Designing a minibinder against Epididymal secretory E1

A phenylalanine on a strand of the target, ringed by binder side chains in the starting model, marks this site on Epididymal secretory E1 from Brachionus plicatilis. The binder is a 64-residue miniprotein. Every structure and binding outcome here is computed, not measured.

Target sequence: MLTFIIFSAIIGISKAQLDFKDCGSKNGAVKSIEVEGCTETPCKLIRGKNANVKIKFIPTISTITLRPRFTATVSGFSLNFSLDENDGCLLGASCPADRNVENQIEFSVPILNSFPIVKGQIKMRIVGDRNINIVCIEMPMQTSN

Starting binder: NPKHKMRNGAQVLRNGEEFDDDDDDEEWVELDEEELAEFIRIFVERAESGEDFTVADILEAMAQ

Predicted starting complex, target first:
Amino acid sequence: MLTFIIFSAIIGISKAQLDFKDCGSKNGAVKSIEVEGCTETPCKLIRGKNANVKIKFIPTISTITLRPRFTATVSGFSLNFSLDENDGCLLGASCPADRNVENQIEFSVPILNSFPIVKGQIKMRIVGDRNINIVCIEMPMQTSN
Amino acid sequence: NPKHKMRNGAQVLRNGEEFDDDDDDEEWVELDEEELAEFIRIFVERAESGEDFTVADILEAMAQ
Repeated sequence: MLTFIIFSAIIGISKAQLDFKDCGSKNGAVKSIEVEGCTETPCKLIRGKNANVKIKFIPTISTITLRPRFTATVSGFSLNFSLDENDGCLLGASCPADRNVENQIEFSVPILNSFPIVKGQIKMRIVGDRNINIVCIEMPMQTSN
Repeated sequence: NPKHKMRNGAQVLRNGEEFDDDDDDEEWVELDEEELAEFIRIFVERAESGEDFTVADILEAMAQ
């Protein structure tokens, strides 16, 4: 009896899926988000390193374009920003994107050594043709040493 | 050298407000690494103060 309990606890150790809030994936379904080196939220984004992100999703409409969009929120104030390369078709997506076919976007965000240490929320959207929202992911984040 | 882009003229919004995301044609401001770090420092400082501000306010502060 005690042996089963111990064995079950050991076998129960698994890599946690990242929790995220779906903030309005009206034309898609989020399958997963991976952030390198992060197994639970809030993800610690280490200054001096890149934050490598992969999003898997299934569009429910066909679209020729896919573009990631980002909003950072700190203390209730939000800022929109973009990657240097913001064409999802150059970030690992299959374009044109077929309806109901799994797709993906991968990108790397350098977290500079000179950034402040800060906690906040990050909203990541993927928009398609005519800026139609495909997915919306929101999760807590913080910069760290 | 890679650049980081901010939407020029974008409003900094309070929590619970939504950006109008139809504005793909808005001008973007490109910042190098030093400018980005200073921008983010001021953004955090202003956000924690609780007074309203815009991207333009931050850019003006950086120019002084």

Each mutant is made from, and compared with, the baseline, meaning the best design so far. Residues numbered up to 64 are the binder's; higher numbers are the target's.

Problem. Is isoleucine in place of Asn8 likely to hurt the interaction?

Solution. No, it is predicted to help greatly. Asn8, on the binder's strand, has no steady target contact, whereas isoleucine packs against the target's Leu79. Binder Ile40 also gains contact with Phe115. A branched hydrocarbon suits both a strand and a leucine neighbour, so the gain probably comes from extending the hydrophobic interface. This mutant becomes the baseline.

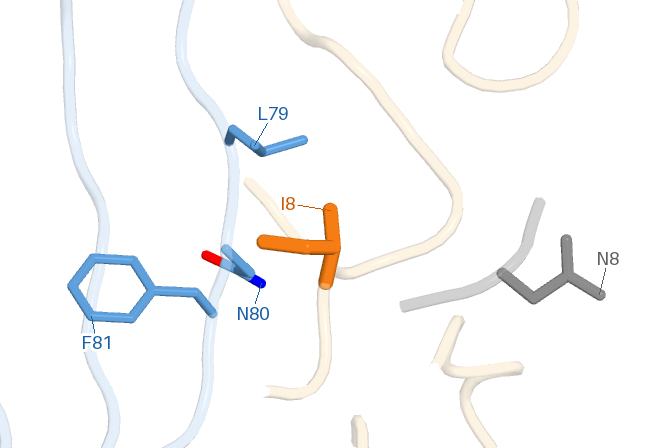
Isoleucine in place of Asn8 near Leu79, Asn80 and Phe81, with the old binder laid onto the new pose, the old side chain gray, the new one orange and target residues blue. Only one of the repeated predictions is pictured each time, with dashes for its possible hydrogen bonds; a bond that most other predictions lack is treated as absent in the text.

Problem. What verdict would you give threonine in place of Trp28 with valine in place of Phe43?

Solution. Very unfavourable; predicted binding drops sharply. Trp28, in a loop, lies against the target's Asn80, Phe81 and Ser82, while Phe43, on the first helix, covers Val74, Phe77 and Leu79. Neither small replacement keeps a steady contact, and binder Ala47 loses Val74. Lost aromatic packing is the likely cause, though the blame cannot be divided.

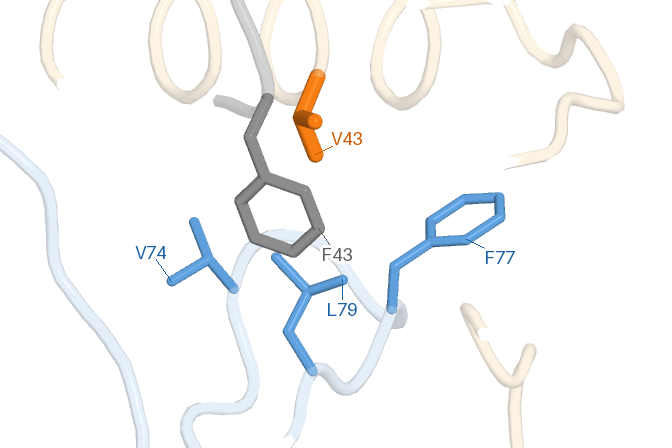
Valine in place of Phe43, with target Val74, Phe77 and Leu79.

Problem. Does asparagine in place of Lys5 leave predicted binding intact?

Solution. Yes, the prediction is essentially unchanged. This loop lysine only grazes the target's Leu83 and Asp84. Asparagine hydrogen-bonds with Asp84, and binder Met6 gains Leu83 and Phe115, but Asp24 loses its salt bridge to Arg69. The new contacts bring no net benefit, and Lys5 stays.

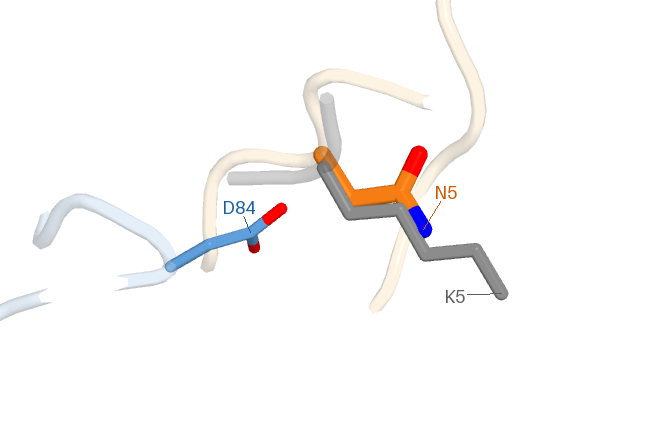
Asparagine in place of Lys5, with target Asp84.

Problem. With tyrosine in place of Gln11 and glycine in place of Ala37, would predicted binding be weaker or stronger?

Solution. Probably neither. Loop position 11 only brushes the target's Ser78 and Leu79 with either side chain. On the first helix, glycine gives up alanine's packing against Ser114 and Phe115, while binder Leu36 gains Leu112. The alanine's methyl group seems dispensable here, but the baseline stands.

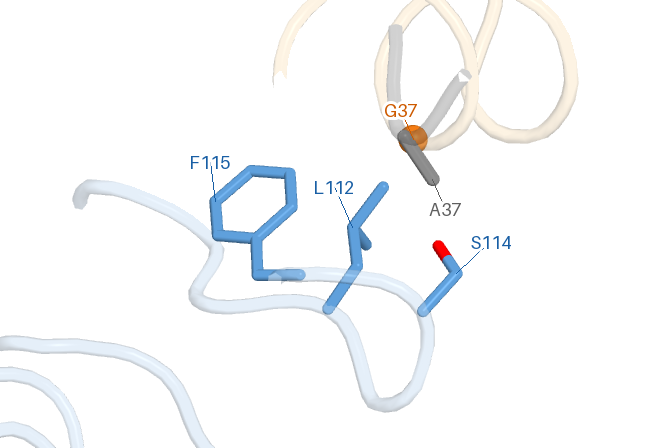
Glycine in place of Ala37, with target Leu112, Ser114 and Phe115.

Problem. Tell me whether isoleucine in place of Ala37 with leucine in place of Val44 is expected to bind better or worse.

Solution. Worse, by prediction. Both helix positions keep their partners and add another: Ile37 reaches the target's Leu112, and Leu44 adds Val74 to Pro116 and Val118. Binder Asp24 meets Asn131, but Ala47 loses Val74. Extra bulk at either position may disturb how the helix sits, so more contact need not mean a better fit.

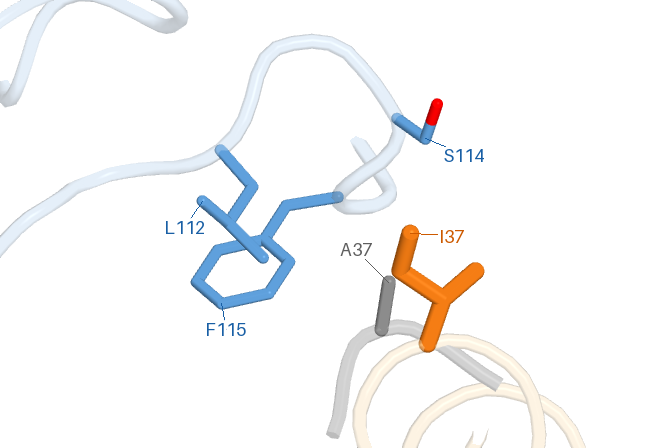
Isoleucine in place of Ala37, with target Leu112, Ser114 and Phe115.

Problem. Does aspartate in place of Val55 make a better binder in the model?

Solution. No, it is predicted to make a worse one. Val55, on the second helix, barely reaches the target's Leu79, and aspartate makes no steady contact. Binder Met6 loses Phe81, while Phe43 gains Ser78. A charge beside the hydrophobic cluster may be costly or unsettle the binder's fold; direct contacts explain little.

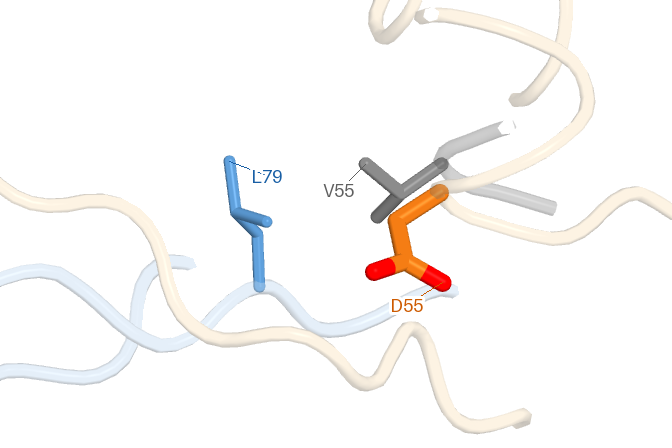
Aspartate in place of Val55, with target Leu79.

Problem. Is leucine in place of Phe19 with aspartate in place of Glu33 likely to hurt?

Solution. No, the modelled interaction probably stays the same. Phe19 spreads from a loop over the target's Thr71, Ser78, Leu79 and Asn80, whereas leucine only skims Asn80. Helix position 33 keeps touching Leu112, and binder Asp24 gains a hydrogen bond to Asn131. The ring appears less important than its contacts suggest. Neither substitution is adopted here.

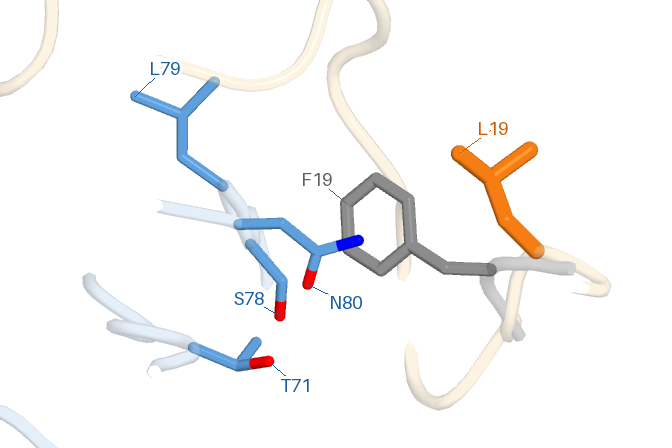
Leucine in place of Phe19, with target Thr71, Ser78, Leu79 and Asn80.

Problem. What is the verdict on leucine in place of Phe19 with glutamine in place of Ile40?

Solution. Strongly unfavourable in the model. Leu19 again loses the ring's packing, just grazing the target's Asn80 and Arg125. Ile40, on the first helix, rests on Phe115 and Pro116; glutamine keeps only Phe115, which binder Ala37 now loses. Since Leu19 was tolerated in the previous mutant, the likelier culprit is a polar amide facing these nonpolar rings.

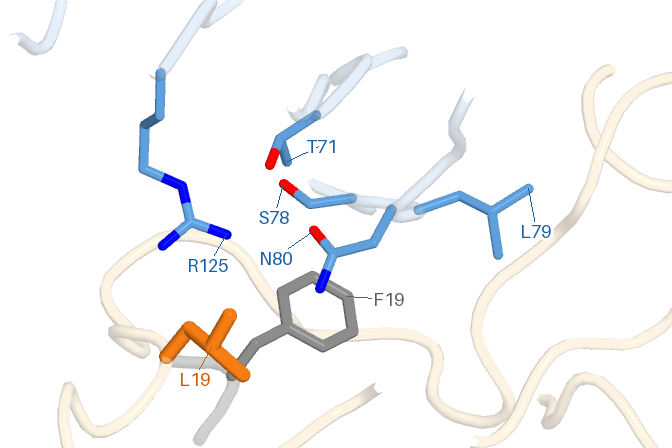
Leucine in place of Phe19, with target Thr71, Ser78, Leu79, Asn80 and Arg125.

Problem. Does histidine in place of Phe43 leave computed binding intact?

Solution. No, it severely impairs predicted binding. Phenylalanine's packing on the target's Val74, Phe77 and Leu79 dwindles to faint contact with the last two, and binder Ala47 loses Val74. Histidine is aromatic but smaller and polar, apparently a poor match for this greasy patch. Here position 43 alone accounts for the loss.

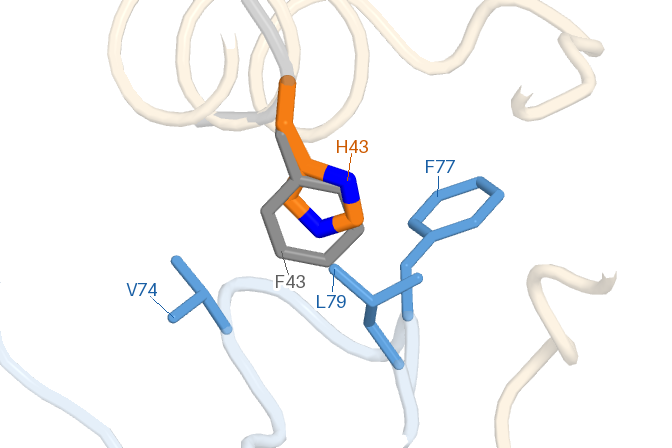
Histidine in place of Phe43, with target Val74, Phe77 and Leu79.

Problem. Would lysine in place of Arg14 weaken predicted binding or strengthen it?

Solution. Most likely neither. Both loop residues lie against the target's Phe77, and both offer a long aliphatic stem and a positive charge. Arg14 stays.

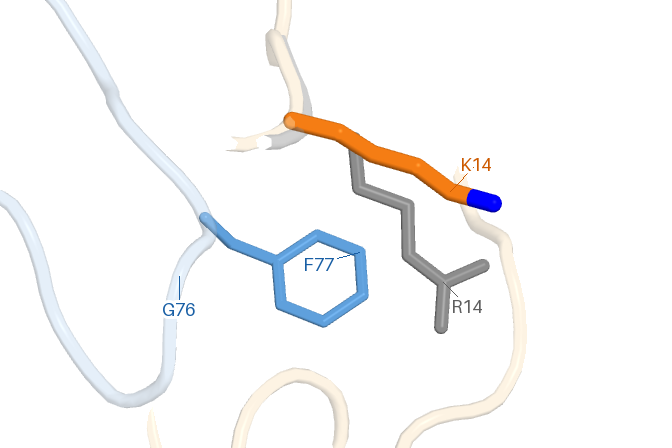
Lysine in place of Arg14, with target Gly76 and Phe77.

Problem. Is modelled binding better or worse with alanine in place of Gly9 and tryptophan in place of Asp21?

Solution. Neither; the predictions look about equal. Both are loop positions. Ala9 keeps the backbone hydrogen bond to the target's Asn80 and adds packing there. Trp21 trades a salt bridge with Arg125 for packing on Arg69 and Asn80 and a backbone hydrogen bond to Arg69, retaining the one to Asn131. Binder Phe43 gains Ser78, but Phe19 and Trp28 shed contacts, so gains and losses may cancel. The baseline stands.

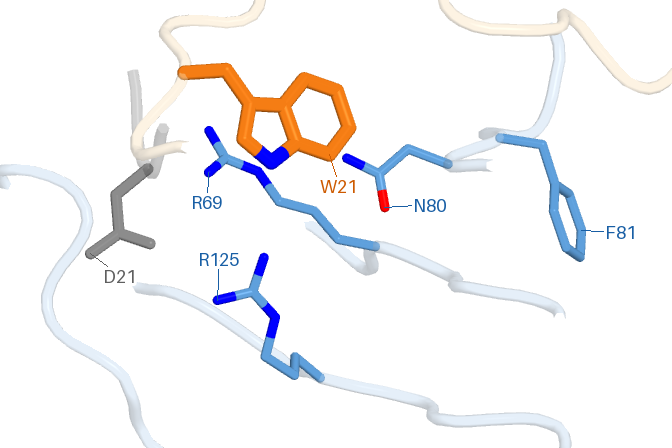
Tryptophan in place of Asp21, with target Arg69, Asn80, Phe81 and Arg125, and the old binder laid onto the new pose.

Problem. Is tryptophan in place of Phe43 expected to make a better binder?

Solution. No, a worse one is predicted. The larger ring keeps the target's Val74 and Leu79 but exchanges Phe77 for Ser78, and the Asp24 salt bridge disappears. Valine, histidine and tryptophan all lose firm contact with Phe77, suggesting that the patch favours phenylalanine's particular size and shape.

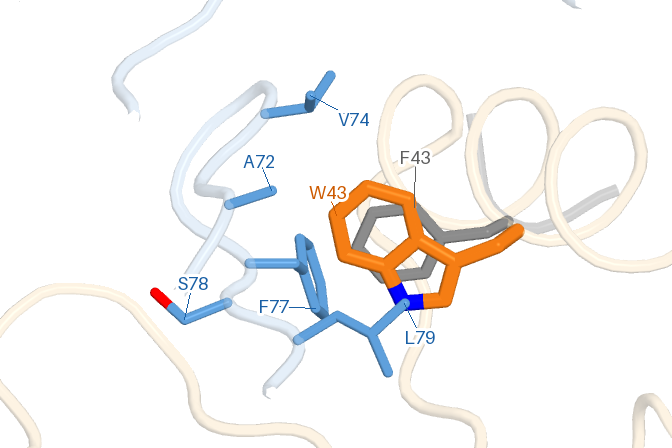
Tryptophan in place of Phe43, with target Ala72, Val74, Phe77, Ser78 and Leu79.

Problem. Is leucine in place of Glu33 with tyrosine in place of Phe53 likely to do harm?

Solution. No, predicted binding holds level. Leu33 adds the target's Pro110 to Leu112, and binder Glu34 gains contact with Leu112 and a hydrogen bond to Ser114. In its loop, Tyr53 meets Phe77 as phenylalanine did. Extra contact at this end of the helix seems to earn little, and neither substitution is kept.

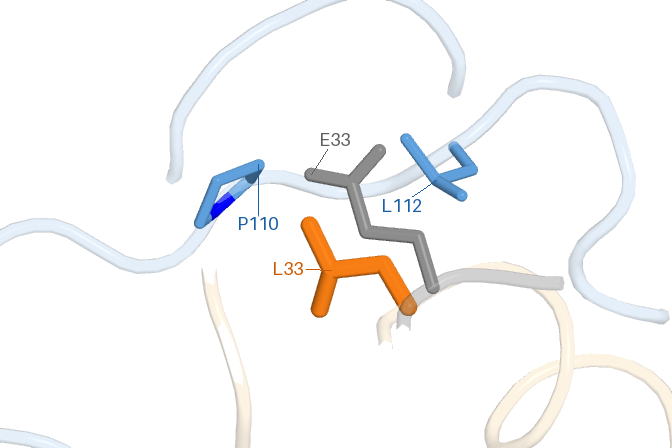
Leucine in place of Glu33, with target Pro110 and Leu112.

Problem. What verdict would you give glutamate in place of Asp24?

Solution. Neutral; computed binding is flat. The longer loop side chain abandons the salt bridge to the target's Arg69 and rests against Asn131. That ion pair probably contributes little, as is common when water competes for the charges. Asp24 stays.

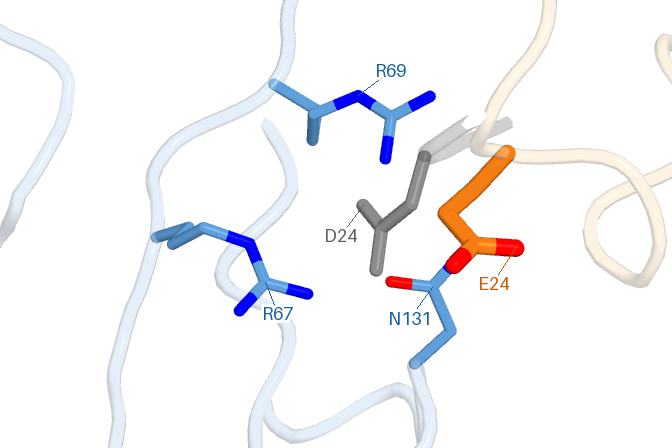
Glutamate in place of Asp24, with target Arg67, Arg69 and Asn131.

Problem. Does glutamine in place of Arg14 with isoleucine in place of Arg41 leave predicted binding intact?

Solution. Yes, it is expected to be essentially untouched. Gln14 still lies on the target's Phe77, so a charge seems unnecessary there. On the first helix, Ile41 firms up a marginal contact with Pro116, while binder Asn15 stops packing against Gly76. Both arginines stay.

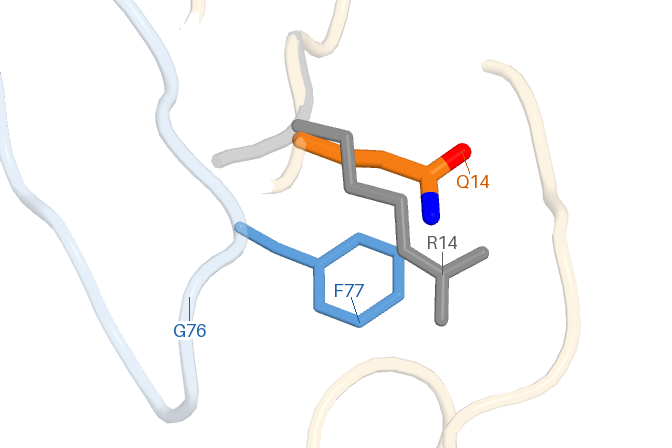
Glutamine in place of Arg14, with target Gly76 and Phe77.

Problem. With glutamine in place of Arg41, would predicted binding be weaker or stronger?

Solution. Probably neither; the two predictions are roughly equal. Both side chains only brush the target's Pro116. With charged, polar and nonpolar residues all tolerated, the position looks peripheral, and the baseline stands.

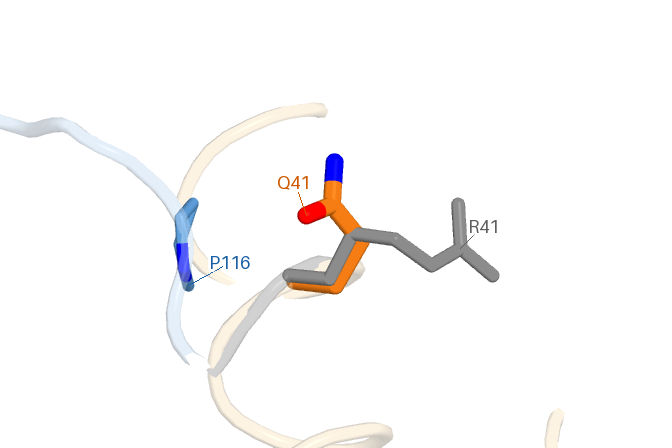
Glutamine in place of Arg41, with target Pro116.

Problem. Tell me whether glutamate in place of Asn15 with leucine in place of Asp21 is predicted to bind better or worse.

Solution. Neither, in the model. Glu15 keeps its loop's backbone hydrogen bond and packing with the target's Gly76 and adds Thr73. Leu21 gives up the links to Arg125 and Asn131, and Asp24 loses Arg69. The acidic loop's salt bridges again appear expendable. The baseline stands.

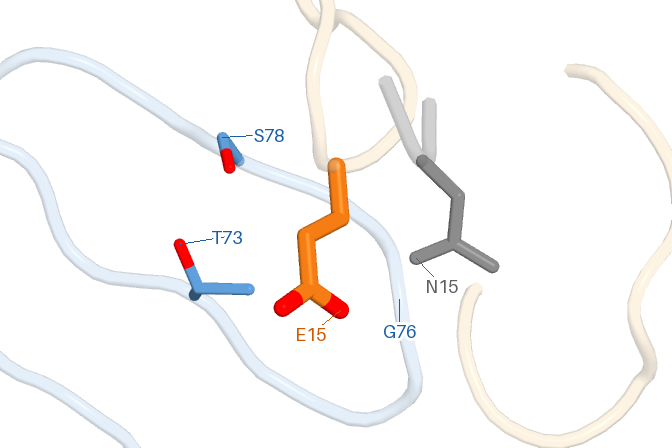
Glutamate in place of Asn15, with target Thr73, Gly76 and Ser78.

Problem. Does leucine in place of both Asp22 and Ala37 make a better binder in the model?

Solution. No, it is predicted to be worse. Loop position 22 remains marginal near the target's Asn131, now also grazing Asn80. Leu37 keeps Ser114 and Phe115, but binder Ile40 loses Phe115 and Asp24 loses Arg69. Both mutants that enlarge position 37 fare worse while glycine is tolerated, suggesting crowding, although each carries a second substitution.

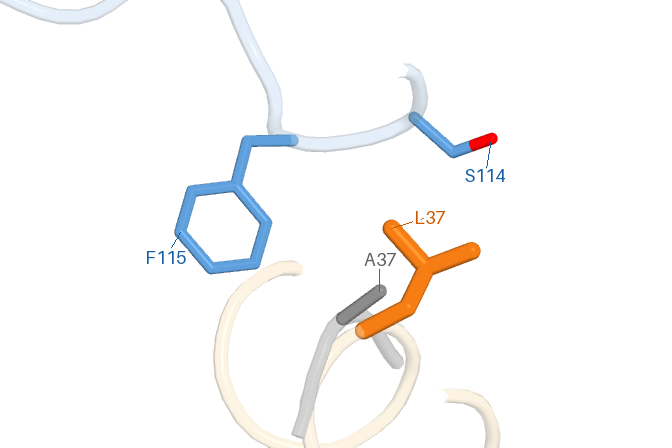
Leucine in place of Ala37, with target Ser114 and Phe115.

Problem. Is valine in place of Leu13 with aspartate in place of Glu33 likely to hurt?

Solution. No, it should help, according to the prediction. Loop position 13 keeps its backbone hydrogen bond to the target's Ser78, position 33 still touches Leu112, and Asp24 loses its salt bridge. These contacts do not explain the gain. Valine may favour the extended backbone that pairs with the target strand, and Asp33 gave no gain alongside Leu19, but neither is tested alone. Both are carried forward.

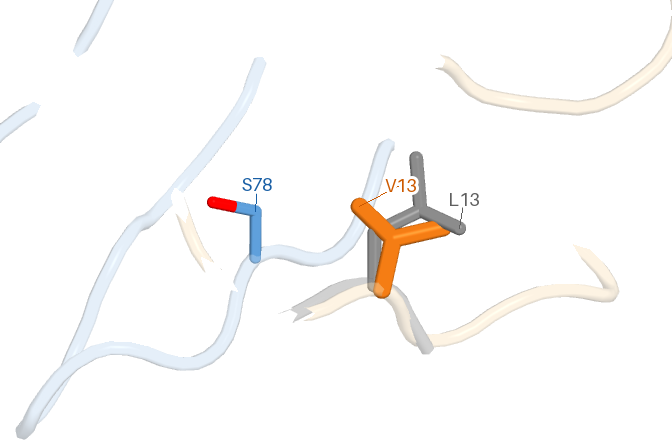
Valine in place of Leu13, with target Ser78.

This last mutant is the best overall. It carries Ile8, Val13 and Asp33, has a confidently modelled interface, and is predicted to bind far better than the start.

Final binder: NPKHKMRIGAQVVRNGEEFDDDDDDEEWVELDDEELAEFIRIFVERAESGEDFTVADILEAMAQ

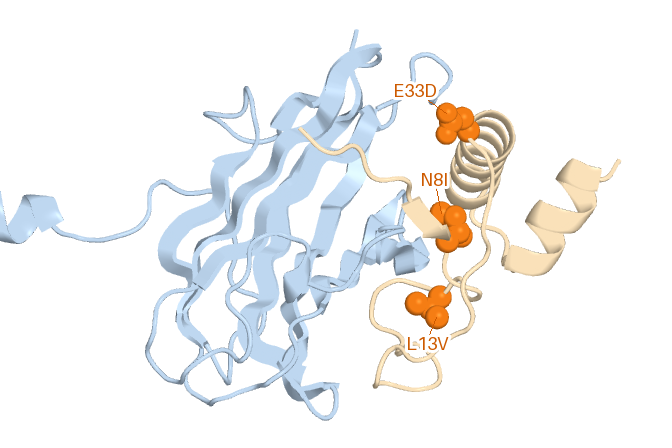
The final complex, with the target pale blue, the binder pale orange and side chains that differ from the start as orange spheres.

The predictions favour a binder that follows the target's strand with backbone hydrogen bonds, from binder positions 5, 7, 9, 13 and 15 to Asp84, Ser82, Asn80, Ser78 and Gly76, and covers the adjoining hydrophobic surface. They favour isoleucine at 8 against Leu79, phenylalanine at 43 against Val74, Phe77 and Leu79, and, less directly, a nonpolar side chain at 40 against Phe115 and Pro116. A small residue at 37, valine at 55 and the pairing of Val13 with Asp33 are also preferred. Trp28 and Val44 are sensible to retain, though neither is tested alone.

Positions 14 and 41 and the acidic loop's salt bridges appear to matter little. The predictions disfavour smaller, larger or more polar replacements for Phe43 and a negative charge at 55, and they probably disfavour polarity at 40 and bulk at 37.